The target is the ESCRT-II complex subunit VPS25 from green plants: MQKLGEFKLPHFFNYPPYFTLQPVRDTREKQVQLWKDLILDYCRTQKVFVIGLEEEFPLFSNPVIGRSLTHEAREAFLSALVADGRAEWMDKGHRKCLILWHRIQEWAEILVQFARDNGLEDGVVTMEEIRFGTESQGTELQGIDRTILNRALKILEQKGKLVVFKGTSTDDEGVKFSL

The starting design is a 63-residue minibinder: MTDEEALKALREELKEENGESEEMEEFFEEVEKDPRLIGFLADLFVKNGRIVSDLSDFPYFRR

Structure prediction before any mutation:
């Protein structure tokens, strides 16, 4: 059984044609779906929120079989996630991709539940406390990407469920819930 | 011929040529649980004429 850290790789990860973007359209569609599922599962379980196309992302190469995804394949698989609403390009050049195994609306709902679970319905918390604080430990919010968090907070602010405010410094922002 | 029938025939052919191995059986057990993987392998081994692969590149199918 092959692993990347604690992540168990499926047996087909060692099948060399899996790493070659398939020329036959129907076969490529099947390949793309397999890659989408693998990428999402890895990112969710390993808390990887951003994938760079030309960076050392562990799934893009397999040293056991000596194969790596071409740039074209990497872009094709990430673009397929974007088309599903499970990823978003962070720049026009498609160099970095934000992975959304929860959609932004779902992250917003997770934040509301976090506030309820911790008695914060009318409370104040910092963004740092949401990402790394005691109440977020062991939850899906632990280590959440700042871009995702900011977008989820904005949805809730537009709905009147909280306000985001800056302190006297530029270090961190506060969140005042009004649930 | 369905994708499942094609893959079953391939599995039996490989058993006859190479005998069984624990790794090969684990692979096919995993494949049989995932319709998309069944279709992908059936395309490559049977329907597409192995355009981008042959069995020698797949360690579970060696001799």
């Amino acid at each position: 059984m092959q692993k990347l850290g604690e992540f168990k790789l499926p047996h087909f990860f060692n099948y060399p044609p899996y790493f070659t973007l398939q020329p036959v359209r129907d076969t490529r569609e099947k390949q793309v779906q397999l890659w989408k599922d693998l990428i999402l599962d890895y990112c969710r379980t390993q808390k990887v929120f951003v994938i760079g196309l030309e960076e050392e992302f562990p799934l893009f190469s397999n040293p056991v079989i000596g194969r790596s995804l071409t740039h074209e394949a990497r872009e094709a698989f990430l673009s397929a996630l974007v088309a599903d609403g499970r990823a978003e390009w962070m720049d026009k050049g498609h160099r970095k991709c934000l992975i959304l195994w929860h959609r932004i609306q779902e992250w917003a709902e997770i934040l509301v539940q976090f506030a309820r679970d911790n008695g914060l319905e009318d409370g104040v918390v910092t963004m740092e406390e949401i990402r790394f604080g005691t109440e977020s430990q062991g939850t899906e919010l632990q280590g959440i990407d700042r871009t995702i968090l900011n977008r989820a907070l904005k949805i809730l602010e537009q709905k009147g469920k909280l306000v985001v405010f800056k302190g006297t410094s530029t270090d961190d922002e506060g969140v005042k819930f009004s649930l | 011929m369905t994708d499942e029938e094609a893959l079953k025939a391939l599995r039996e052919e490989l058993k006859e040529e190479n005998g069984e191995s624990e790794e090969m059986e684990e692979f096919f057990e995993e494949v049989e649980k995932d319709p998309r993987l069944i279709g992908f392998l059936a395309d490559l081994f049977v329907k597409n004429g192995r355009i981008v692969s042959d069995l020698s590149d797949f360690p579970y199918f060696r001799r």

The site is mostly helical. Target Phe12, Tyr15, Pro17, Tyr18 and Leu34 form a largely nonpolar patch, bordered by His11, Thr27 and Lys30. The binder's third helix covers the patch with Leu37, Phe40, Leu41 and Leu44, while its second helix reaches target His11. All structures and outcomes here are computed, not measured.

The first mutant changes binder leucine 44 to valine, lysine 47 to glutamine and tyrosine 60 to glutamate, and is predicted to strengthen binding greatly. Val44 keeps target Pro17 but gives up Tyr15 and Thr27. Where the lysine had no steady partner, Gln47 meets target Val24 and hydrogen-bonds to Thr27, replacing a bond from binder Asn48. Loop position 60 stays free, while binder Glu26 and Phe27 gain target His11. A neutral amide may suit this edge, though no swap is isolated. This mutant becomes the current lead.

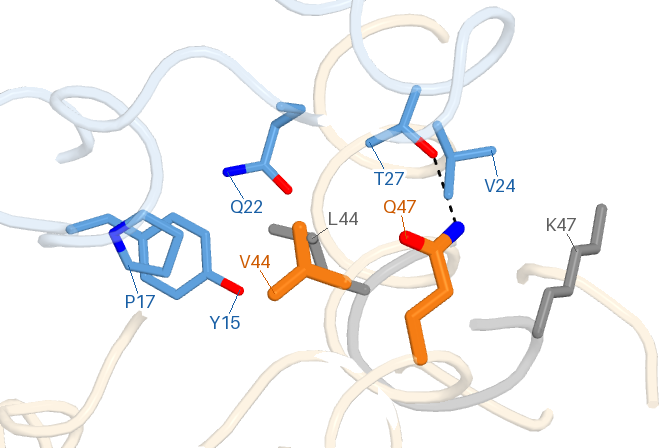
Leucine 44 to valine and lysine 47 to glutamine, with old side chains gray, new ones orange, and target residues including Pro17, Val24 and Thr27 blue. These views use one predicted model apiece and draw its polar contacts as dashes; only those that persist from model to model count as bonds in the text.

Swapping leucine 41 to tyrosine, aspartate 43 to histidine and aspartate 57 to glutamine produces much looser predicted binding than the current lead. The mutant cannot be placed reliably. Binder Asp43 had hydrogen-bonded to target Thr27 and formed a salt bridge with Lys30, which histidine cannot reproduce. Tyrosine also adds a hydroxyl where Leu41 met target Tyr15.

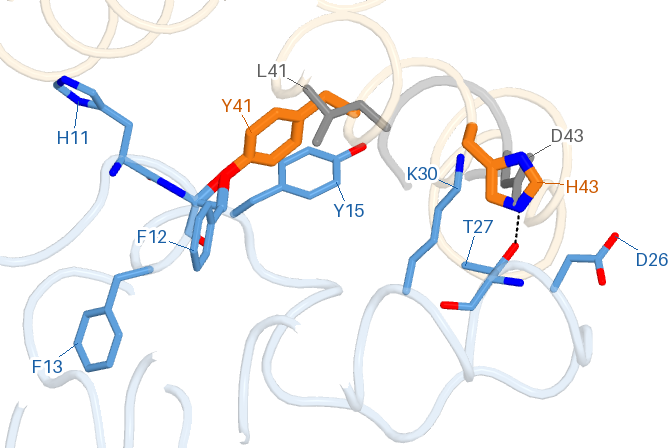
Aspartate 43 to histidine and leucine 41 to tyrosine, with target Tyr15, Thr27 and Lys30.

As for phenylalanine 40 to arginine, leucine 41 to alanine and glutamate 60 to aspartate, the binder is expected to end up binding far worse. No dependable complex emerges. Binder Phe40 had nestled among target Tyr15, Tyr18, Gln22, Thr27, Gln31 and Leu34, so a charge in that pocket, beside a shortened neighbor, is plausibly costly.

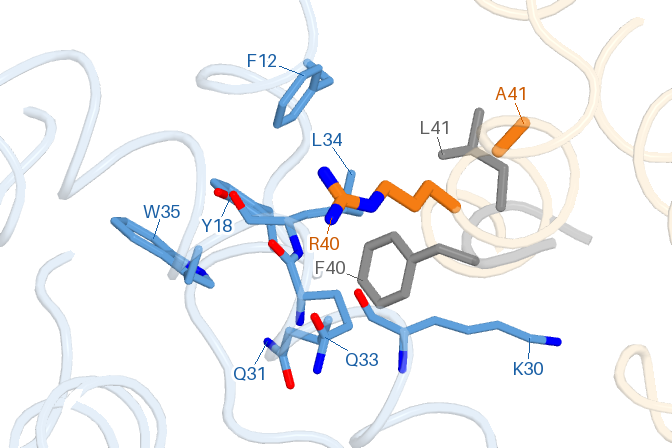
Phenylalanine 40 to arginine and leucine 41 to alanine, overlaid on the lead's pose, with target Phe12, Tyr18 and Leu34.

With glutamate 26 to threonine, phenylalanine 40 to tryptophan and aspartate 57 to tyrosine, the modelled complex weakens sharply. Its geometry is uncertain. Tryptophan is still aromatic but may be too large for the pocket, and threonine may not reach target His11 as Glu26 did.

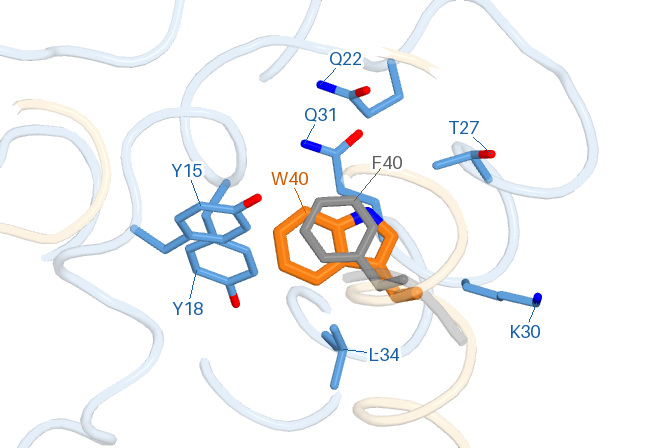
Phenylalanine 40 to tryptophan, among target Tyr15, Tyr18, Gln31 and Leu34.

Consider arginine 50 to isoleucine, aspartate 57 to glutamine and arginine 63 to isoleucine. Relative to the current lead, predicted affinity is greatly lowered. Binder Asp57 had only grazed target Arg67, and neither the replaced arginines nor the new residues hold a steady contact. The contacts do not explain so large a loss.

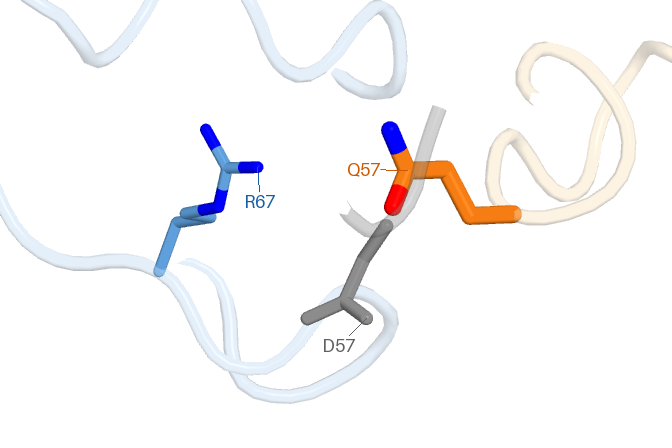
Aspartate 57 to glutamine near target Arg67, with the old binder overlaid on the new pose.

Judged against the current lead, changing phenylalanine 27 to leucine, glutamate 30 to asparagine and leucine 55 to tyrosine confers greatly diminished computed binding. Only the old contacts can be trusted. On the second helix, Phe27 lay against target His11, Phe12 and Tyr15, and Glu30 hydrogen-bonded to the backbone of His11 and Phe12. Smaller side chains may undo this anchor. Loop residue Leu55 only brushed target Pro17.

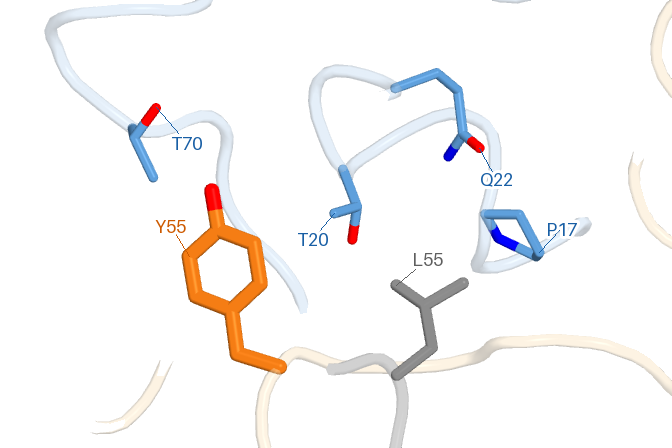
Leucine 55 to tyrosine, overlaid on the lead's pose, with target Pro17, Thr20 and Gln22.

The mutant combining glutamate 30 to tyrosine, leucine 37 to phenylalanine and phenylalanine 61 to tryptophan is predicted to weaken binding greatly. Tyr30 still touches target His11 and Phe12 but loses the backbone hydrogen bonds. Phe37 trades target Leu34 for Tyr15, binder Phe27 loses target His11 and Phe12, and Trp61 finds no partner. Aromatic bulk seems a poor substitute for a carboxylate that accepts bonds from backbone amides.

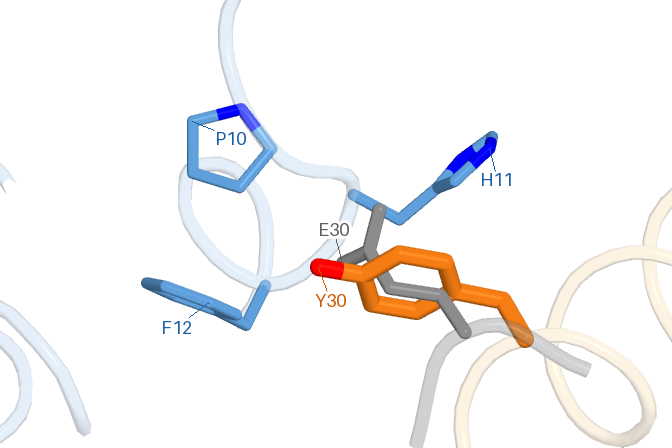
Glutamate 30 to tyrosine, beside target Pro10, His11 and Phe12.

Swapping leucine 41 to valine, valine 44 to leucine and glutamine 47 to arginine produces far looser modelled binding. No reliable arrangement is found. These third-helix positions had touched target Tyr15, Pro17, Val24 and Thr27. Restoring leucine at 44 and a positive charge at 47 may reverse the first mutant's gain.

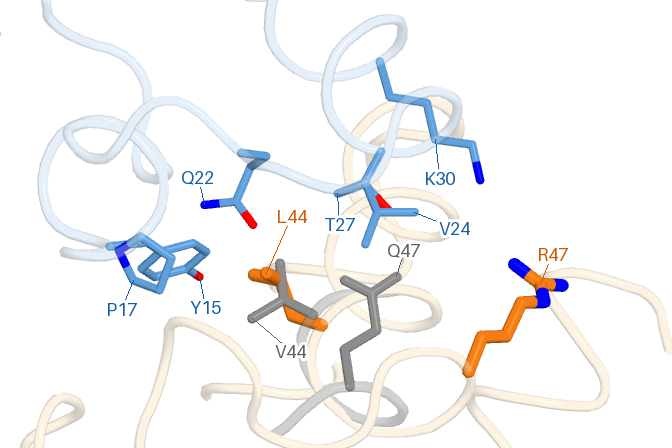
Valine 44 to leucine and glutamine 47 to arginine, with target Pro17, Val24, Thr27 and Lys30.

As for glutamate 30 to histidine, leucine 37 to phenylalanine and phenylalanine 58 to leucine, the binder is predicted to end up binding much worse. Its placement is unresolved. Loop residue Phe58 had rested against target Tyr15. Replacing Glu30 and enlarging Leu37 again accompany a loss, but their effects cannot be separated.

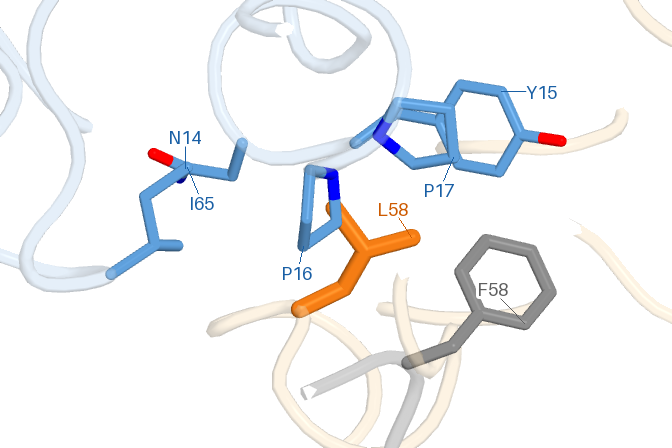
Phenylalanine 58 to leucine, overlaid on the lead's pose, with target Tyr15, Pro16 and Pro17.

With glutamine 47 to histidine, aspartate 57 to lysine and glutamate 60 to arginine, the computed complex weakens. His47 keeps target Val24 but loses the hydrogen bond to Thr27, a possible cause. In the loop, Lys57 loses the faint contact with target Arg67, and Arg60 merely skims target Val64.

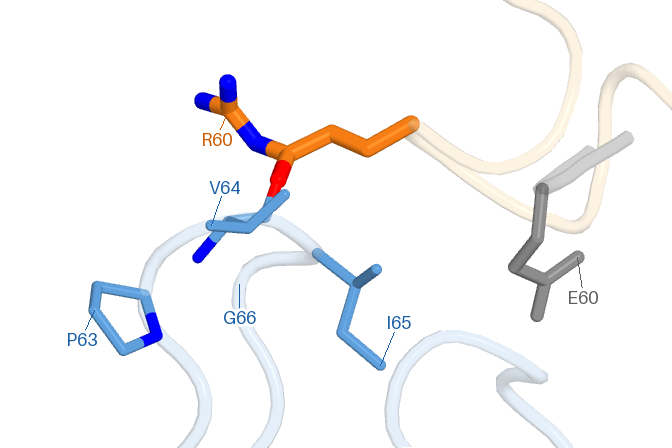
Glutamate 60 to arginine near target Val64 and Ile65, with the old binder overlaid on the new pose.

Consider phenylalanine 27 to histidine, leucine 41 to valine and phenylalanine 61 to leucine. Expected affinity is sharply lowered, and the model settles on no trustworthy complex. A more polar ring at 27 and a shorter side chain at 41 probably cover target Phe12 and Tyr15 less well.

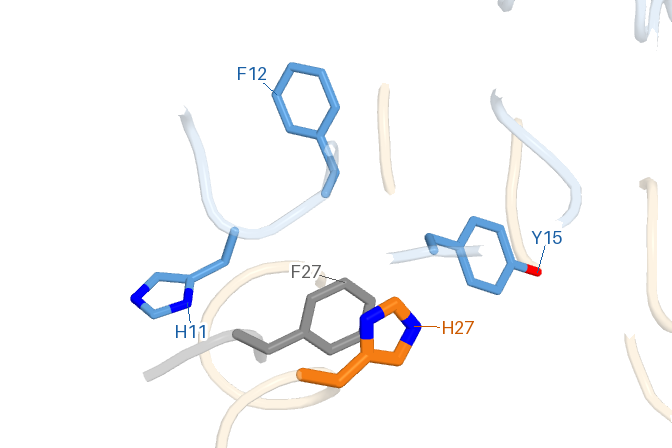
Phenylalanine 27 to histidine, beside target His11, Phe12 and Tyr15.

Judged against the current lead, changing leucine 37 to serine, glutamine 47 to arginine and arginine 63 to lysine confers diminished predicted binding. The binder shifts. Ser37 keeps target Phe12 and hydrogen-bonds to Tyr15 but loses Leu34, and the second helix sheds contacts. Arg47 gives up target Val24 and Thr27 and sits near Lys30, where like charges probably repel.

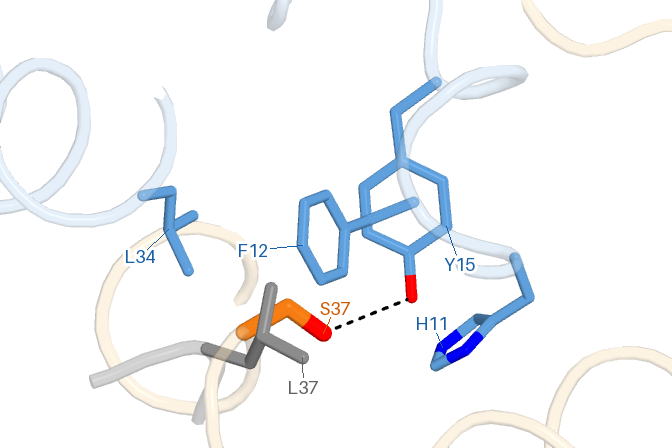
Leucine 37 to serine, with target Phe12, Tyr15 and Leu34.

The mutant combining leucine 37 to valine, valine 44 to tyrosine and glutamine 47 to tyrosine is predicted to weaken binding greatly. It cannot be positioned with confidence. Two large rings may crowd target Pro17, Val24 and Thr27, while Val37 may fall short of spanning target Phe12 and Leu34.

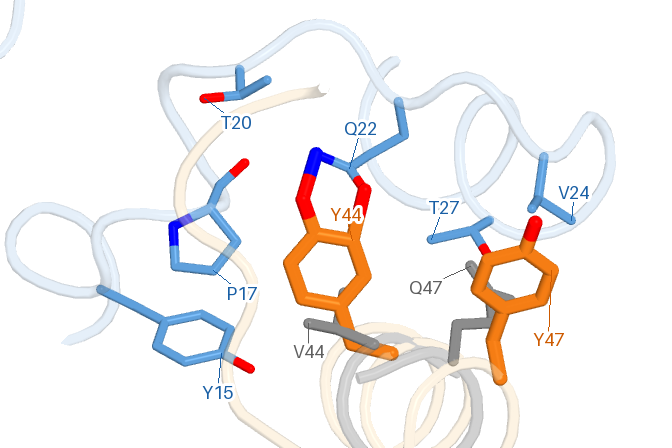
Valine 44 to tyrosine and glutamine 47 to tyrosine, with target Pro17, Val24 and Thr27.

Swapping arginine 36 to threonine, leucine 41 to tryptophan and phenylalanine 58 to leucine produces tighter predicted binding than the current lead, which is still the first mutant. The binder repositions. Thr36 loses a salt bridge to target Asp37 but keeps Leu34 and adds Lys30. Trp41 spreads beyond target Tyr15 to Phe12 and Pro17, perhaps compensating as binder positions 40 and 58 lose that tyrosine. All three swaps carry forward.

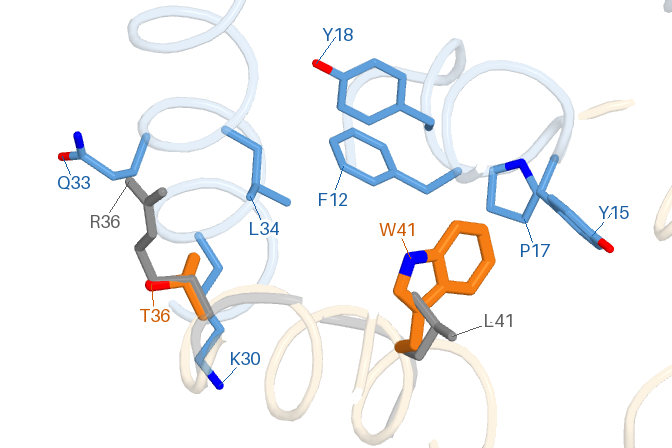
Arginine 36 to threonine and leucine 41 to tryptophan, with target Phe12, Tyr15, Pro17, Lys30 and Leu34.

As for leucine 7 to isoleucine, isoleucine 38 to phenylalanine and valine 52 to glycine, the binder is expected to end up binding better. None of these helical positions steadily touches the target before or after, so the effect is presumably indirect. Binder Glu26 and Asp54 gain hydrogen bonds to target His11 and Thr20 respectively, and Phe40 reaches target Lys30. This becomes the current lead.

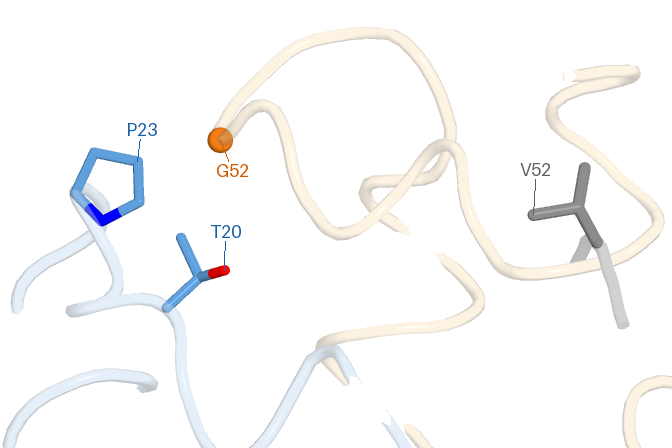
Valine 52 to glycine near target Thr20 and Pro23, with the old binder overlaid on the new pose.

With leucine 10 to phenylalanine, tryptophan 41 to isoleucine and leucine 55 to glycine, the modelled complex strengthens. The binder shifts again. Phe10 brings the first helix onto target Tyr15, which is now Ile41's only partner and also gains binder Phe40 and Val44. Gly55 releases target Pro17, and the loop loses its hydrogen bond to target Thr20 and salt bridges to Arg67. Enclosing the tyrosine in nonpolar side chains may outweigh these losses. The swaps are kept.

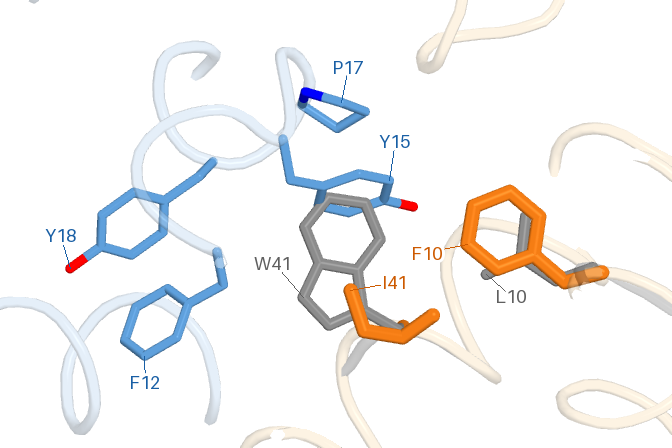
Tryptophan 41 to isoleucine and leucine 10 to phenylalanine, with target Phe12, Tyr15 and Pro17.

This is the best design overall, predicted to bind far better than the start: MTDEEAIKAFREELKEENGESEEMEEFFEEVEKDPTLFGFIADVFVQNGRIGSDGSDLPEFRR

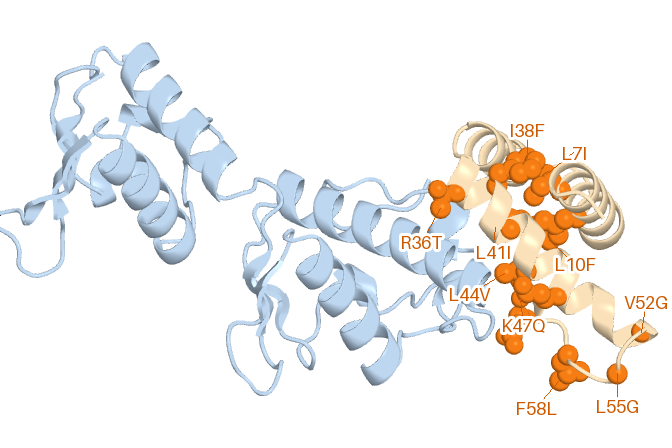
The whole final complex, with the target pale blue, the binder pale orange, and side chains that differ from the start as orange spheres.

The predictions favor a binder that surrounds target Tyr15 with nonpolar side chains: aromatic Phe10, Phe27 and Phe40, with aliphatic Ile41 and a compact Val44. Phe40 also fills the pocket by target Tyr18 and Leu34, and binder Leu37 bridges target Phe12 and Leu34. Position 41 follows no simple size rule, since leucine, tryptophan and isoleucine all appear in leads.

Around this core, they favor Glu26 and Glu30 bonding to target His11 and the adjacent backbone, Asp43 pairing with target Lys30, and a neutral Gln47 bonding to target Thr27. They disfavor replacing Phe27, Glu30, Leu37 or Phe40, removing the acid at 43, adding bulk at 44, and placing a positive charge at 47. Because every mutant combines swaps, each of these preferences remains an inference.